# Reshaping a nanobody against a HicB family protein

A tyrosine on a helix lay at the heart of this site on a bacterial HicB family protein, touched by all three binding loops (CDRs) of the starting nanobody. Nobody measured binding here; every structure and outcome was a computed prediction.

The target: MMRYRGYEARVEPDPRAGILHGEVVGIRDVITFQAESADQIEQAFHDSVDYYLGFCRRRGEHPETPGQ

The starting nanobody: QVQLVESGGGSVQAGGSLRLSCAASGNIFSFYAMGWFRQGPGKEREGVASILIRANSPYYTDSVKGRFTISQDNAKNTIYLQMNSLKPEDTAMYFCAGEDEDGKSVFLGDDADYWGRGTQVTVSS

Structure prediction before any mutation:
């Protein structure tokens, strides 16, 4: 599993679409991302977590943290 | 300069559906994020949904989760907002917005780099 800023993500191939799918685990909010290669999937994960945190902050919403 | 053009607005009864489109005049991969804002009568403009273009990663405000879906069609340089189970409080002018990759922020906010002119959505009870 990939880890970033306290979040973990699972990555699975989607052979029909020719991409890698990722999903953040351990929270109720749904955060998903995709990329065409292993080189790109880690950056997509980081961008998605960063965006989630900023999105919550700008809305005054509390982001979920795994194990809290 | 890239232009954003919304379409698909209109009038529907509560419980109905509409699909908004936002076509970019250039390659949407020049954007870090795109999304939808709305401004209802007598209200401030508020964010509705955003999508990270490269990651195809969608985000929604709590008021629309489960009812609205943002998506992208890269070949058409277009994003969509599928609006289901519409309520009168969804009545607003809907604006498409975009933030380029080297903008001042990684977030699509009221200070976004690019804005469409808007499309009206009216939901009657």
């Amino acid at each position: 599993m990939m880890r970033y800023r306290g979040y973990e993500a699972r990555v699975e191939p989607d052979p029909r679409a020719g991409i890698l799918h990722g999903e953040v685990v351990g929270i109720r909010d749904v955060i998903t991302f995709q990329a065409e290669s292993a080189d790109q999937i880690e950056q997509a994960f980081h961008d998605s977590v960063d965006y989630y945190l900023g999105f919550c902050r700008r809305r005054g919403e509390h982001p979920e943290t795994p194990g809290q | 300069q890239v232009q954003l053009v919304e379409s698909g607005g209109g009038s529907v009864q509560a419980g109905g559906s509409l699909r908004l489109s936002c076509a970019a005049s250039g390659n949407i991969f020049s954007f870090y994020a795109m999304g939808w804002f709305r401004q209802g009568p007598g209200k401030e403009r508020e964010g509705v949904a955003s999508i990270l273009i490269r990651a195809n990663s969608p985000y929604y405000t709590d008021s629309v989760k489960g009812r609205f879906t943002i998506s992208q069609d890269n070949a058409k340089n277009t994003i969509y907002l599928q609006m289901n189970s519409l309520k009168p409080e969804d009545t607003a002018m809907y604006f498409c917005a975009g933030e380029d990759e080297d903008g001042k922020s990684v977030f699509l906010g009221d200070d976004a780099d690019y804005w469409g002119r808007g499309t009206q959505v009216t939901v009657s009870s």

Numbering is sequential along each chain, and residues are the nanobody's unless marked as the target's.

## Y to F at position 32, A to M at 55, S to P at 57, Y to I at 59

This design scored far below the parent sequence, our term for the best design so far. It found no reliable placement. In CDR2, S57 and Y59 had hydrogen-bonded to target S48, so losing their hydroxyls may have hurt.

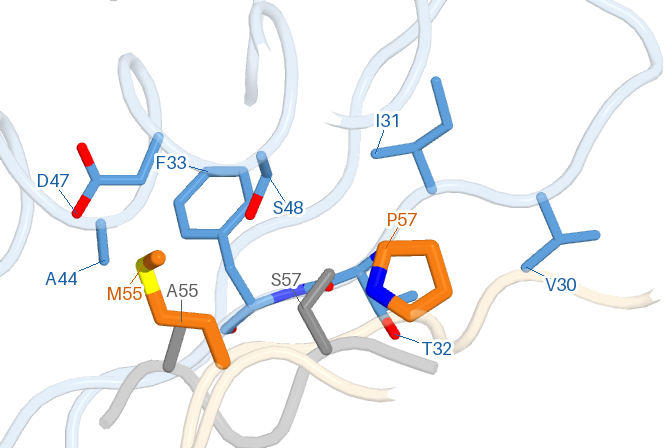
A to M at position 55 and S to P at 57 (old gray, new orange), near target F33 and S48 (blue). Only one of the repeated predictions is pictured each time, with dashes for its possible hydrogen bonds; a bond that most other predictions lack is treated as absent in the text.

## A to S at position 55, N to R at 56, S to G at 105, F to Y at 107

These changes scored above the parent sequence and were kept. In CDR3, Y107 held the old contacts with target Y51, G54 and R58 and added target F55, while S55 reached target F33. That packing perhaps outweighed the hydrogen bonds lost at 56 and 57.

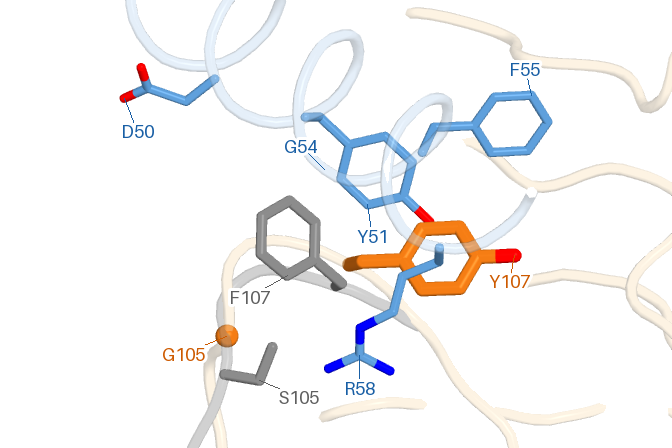
F to Y at position 107 and S to G at 105, near target Y51 and R58.

## L to W at position 52, P to L at 58, Y to L at 59, Y to H at 107

The result scored far below the parent sequence, with no dependable pose. L52 had rested against target D47 and Y51, where tryptophan may have been too bulky.

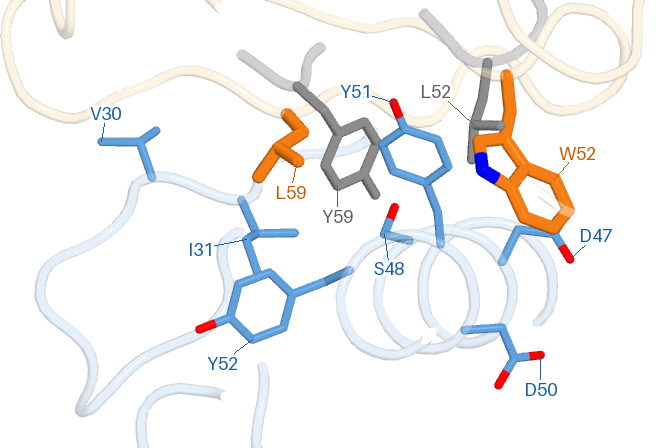
Y to L at position 59 and L to W at 52, near target D47 and Y51.

## L to I at position 52, S to H at 55, R to S at 56, Y to L at 59

This CDR2 set scored far below the parent sequence. The pose moved, and although H55 hydrogen-bonded to target D47, I52 lost that residue and L59 lost target S48, possibly loosening the hold on the helix.

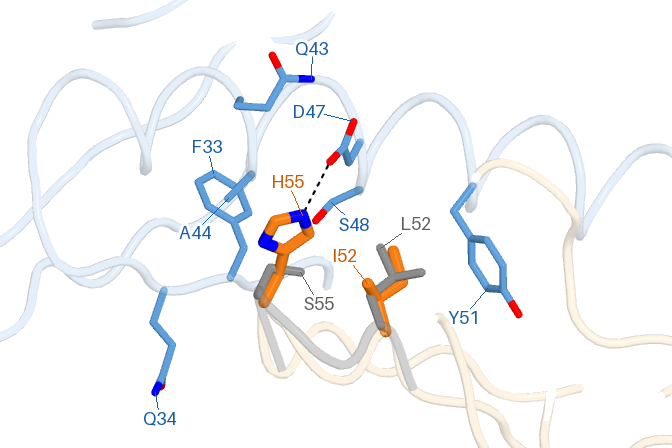
S to H at position 55 and L to I at 52, near target Q34 and D47.

## A to I at position 33, L to D at 52, Y to W at 107, G to R at 109

Together these scored far below the parent sequence, and the placement became uncertain. D52 would have put a negative charge where leucine had touched target D47, suggesting repulsion.

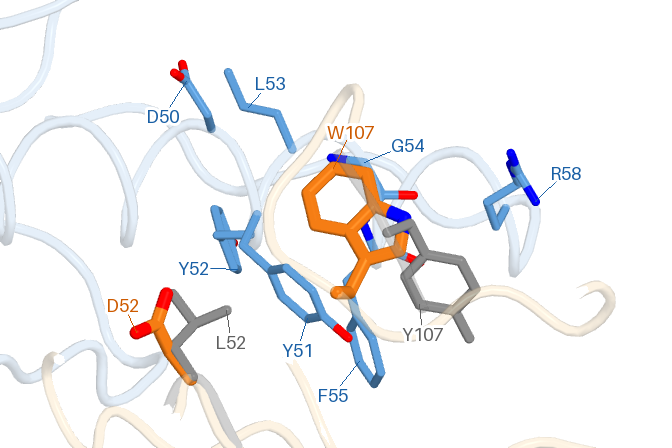
Y to W at position 107 and L to D at 52, near target Y51 and F55.

## Y to V at position 32, L to H at 52, S to W at 55, Y to M at 107

The design scored far below the parent sequence. W55 spread onto target Q40, Q43 and D47, but positions 32 and 52 let go of target Y51. Covering that ring may have mattered more than widening the interface.

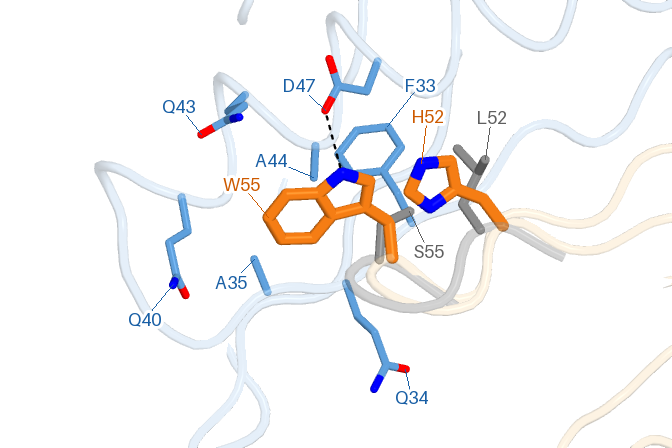
S to W at position 55 and L to H at 52, near target Q43 and D47.

## Y to L at position 32, S to E at 55, R to K at 56, P to Y at 58

This combination scored far below the parent sequence, yielding no trustworthy complex. It removed a CDR1 ring that had touched target Y51 and put an acid near target D47; either could have contributed.

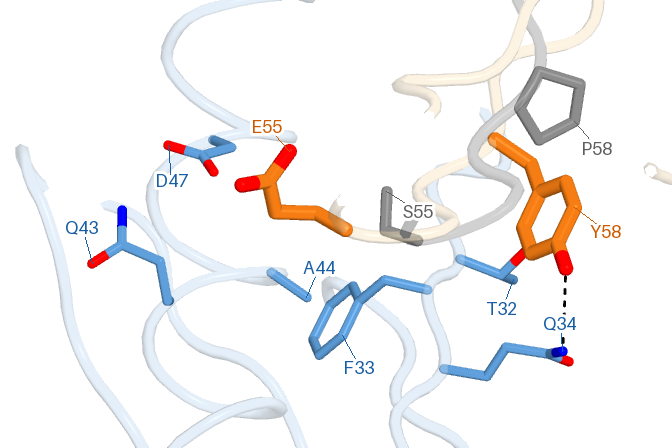
S to E at position 55 and P to Y at 58, near target T32 and D47.

## S to T at position 57, P to R at 58, V to K at 106, L to F at 108

These scored far below the parent sequence and left the pose unresolved. S57 had hydrogen-bonded to the backbone of target T32, and replacing both it and the rigid P58 may have disturbed that alignment.

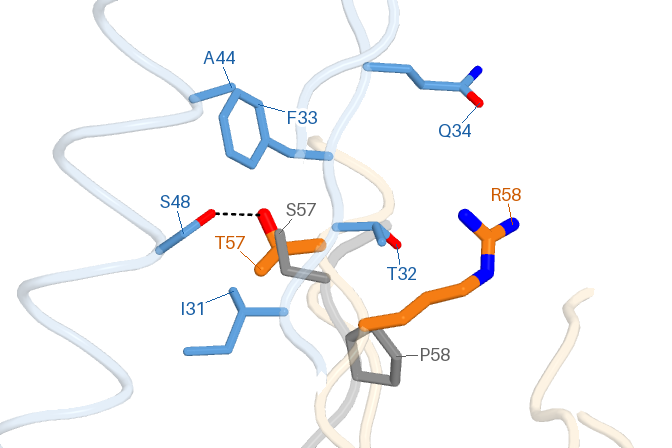
S to T at position 57 and P to R at 58, near target T32 and F33.

## S to P at position 50, S to Q at 55, R to S at 56, L to M at 108

This design scored about level with the parent sequence and was not kept. Positions 50 and 108 traded hydrogen bonds with target Y51 for packing against target F55, and Q55 bonded to target D47. Gains and losses apparently balanced.

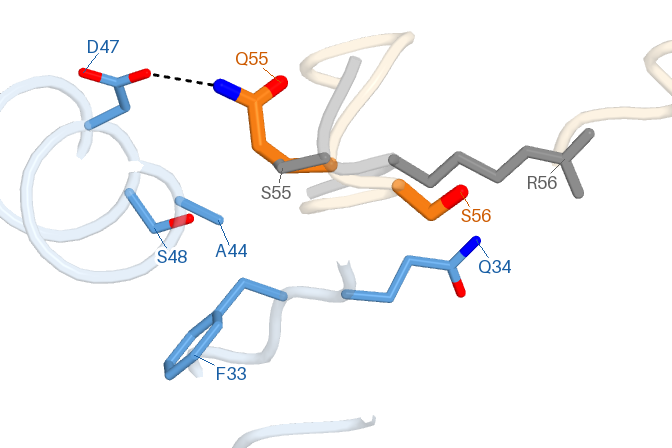
S to Q at position 55 and R to S at 56, near target Q34 and D47.

## I to L at position 28, P to T at 58, V to S at 106

The trio scored far below the parent sequence, with no settled pose. The original residues had at most grazed the target, so contacts did not explain this.

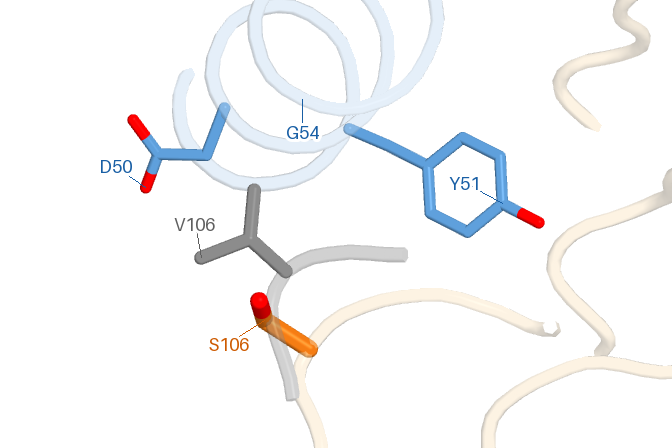
V to S at position 106, near target D50 and Y51.

## L to Y at position 52, R to K at 56, Y to E at 107, L to H at 108

Here the design scored far below the parent sequence and could not be placed reliably. Glutamate was probably a poor substitute for a ring lying against target Y51 and F55.

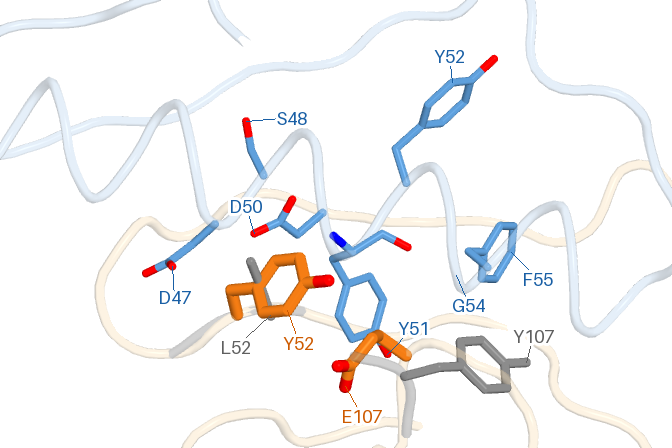
Y to E at position 107 and L to Y at 52, near target Y51 and F55.

## S to V at position 50, V to R at 106, L to V at 108

These changes scored below the parent sequence. V50 still touched target Y51, but positions 50 and 108 lost their hydrogen bonds to it, seemingly without compensation.

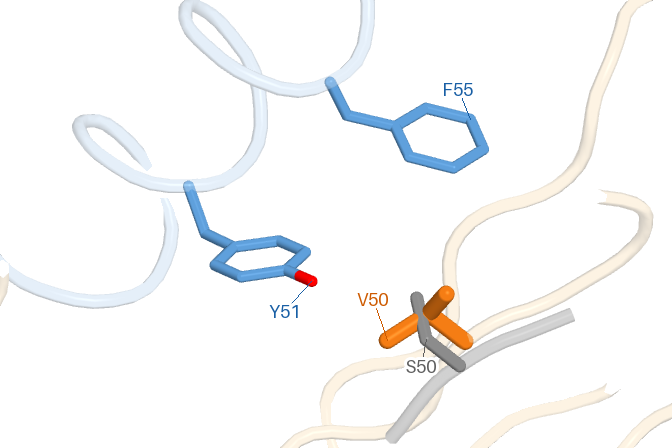
S to V at position 50, near target Y51 and F55.

## S to Y at position 50, K to R at 104, V to D at 106, L to M at 108

This design scored above the parent sequence and replaced it. Y50 gave up serine's hydrogen bond to target Y51 and reached target F55, while M108 kept the backbone bond to target Y51. A33 also met that tyrosine, so fuller coverage of both rings may have helped.

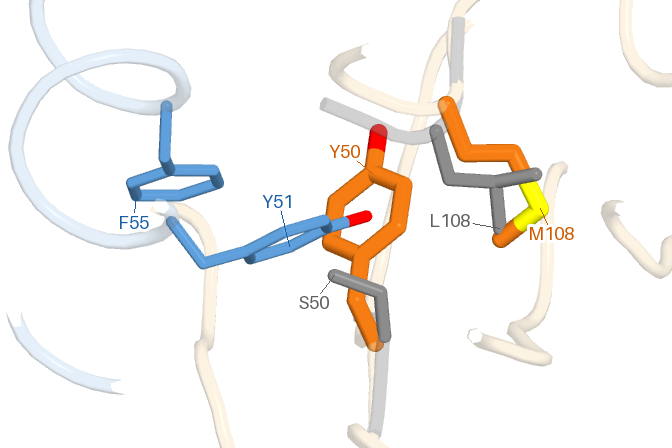
S to Y at position 50 and L to M at 108, near target Y51 and F55.

## F to S at position 29, R to K at 54, E to D at 99

Scoring above the parent sequence, these changes were carried forward. In CDR3, E99 had made no lasting contact; the shorter D99 hydrogen-bonded to target Y51 and formed a salt bridge with target R58, a plausible source of the gain. The nanobody also shifted, releasing S55 and bringing framework F37 against target F55 and R59.

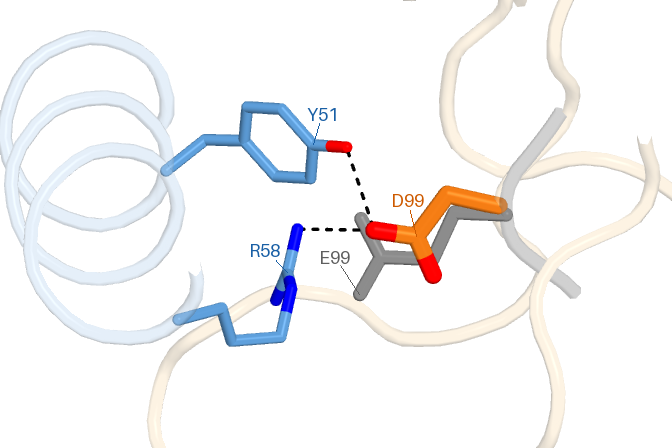
E to D at position 99, near target Y51 and R58.

## Y to S at position 50, D to S at 102, Y to F at 107

This set scored far below the parent sequence. S50 lacked tyrosine's hydrogen bond to the backbone of target Y52. F107 touched more of the helix, but the pose moved and F37 lost its contacts, suggesting that one or both tyrosines had supported the previous arrangement.

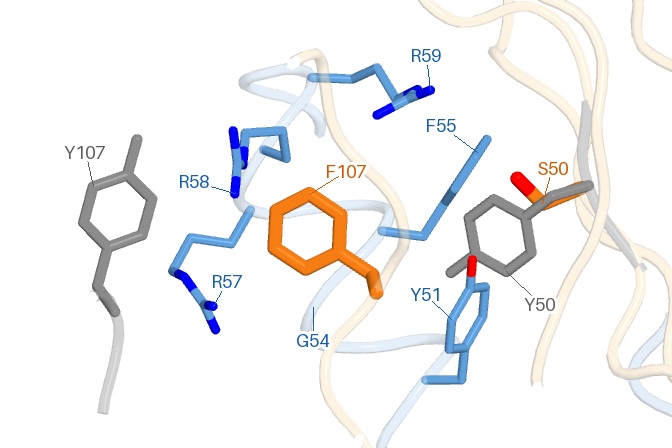
Y to F at position 107 and Y to S at 50, near target Y51, F55 and R58.

## Y to R at position 50, R to K at 56, Y to P at 59

These changes scored far below the parent sequence, and no credible pose emerged. Both tyrosines had packed against target F55, and Y59 had hydrogen-bonded to target D29, roles their replacements were unlikely to fill.

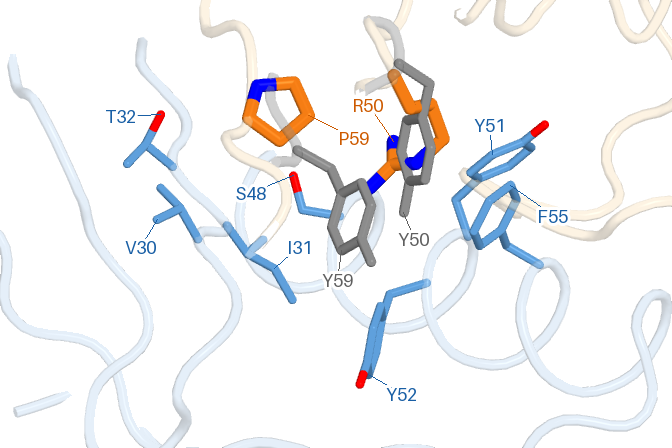
Y to R at position 50 and Y to P at 59, near target Y52 and F55.

## What this target wanted

The best design emerged from the changes at 29, 54 and 99, added to the two sets kept earlier, and scored far above the start.

Its sequence: QVQLVESGGGSVQAGGSLRLSCAASGNISSFYAMGWFRQGPGKEREGVAYILIKSRSPYYTDSVKGRFTISQDNAKNTIYLQMNSLKPEDTAMYFCAGDDEDGRGDYMGDDADYWGRGTQVTVSS

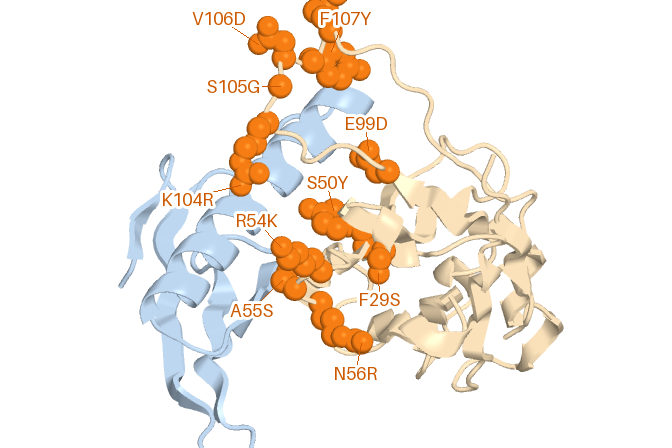
The final complex, with the target pale blue, the nanobody pale orange and changed side chains as orange spheres.

The predictions favored enclosing target Y51 and F55 with aromatic and nonpolar side chains: Y32, A33, F37, Y50, L52 and Y59. Tyrosine suited 50 and 59, offering both a ring and a hydrogen bond. Complementary charges flanked this core, with D99 meeting target R58, which Y107 also touched, and R104 meeting target D47 and D50. P58 and Y60 paired their backbones with the target's strand at T32 and V30.

The predictions disfavored replacing Y32, L52, P58 or Y59: every design that did so scored far below its parent sequence. Because changes always came in groups, each residue's share remained an inference.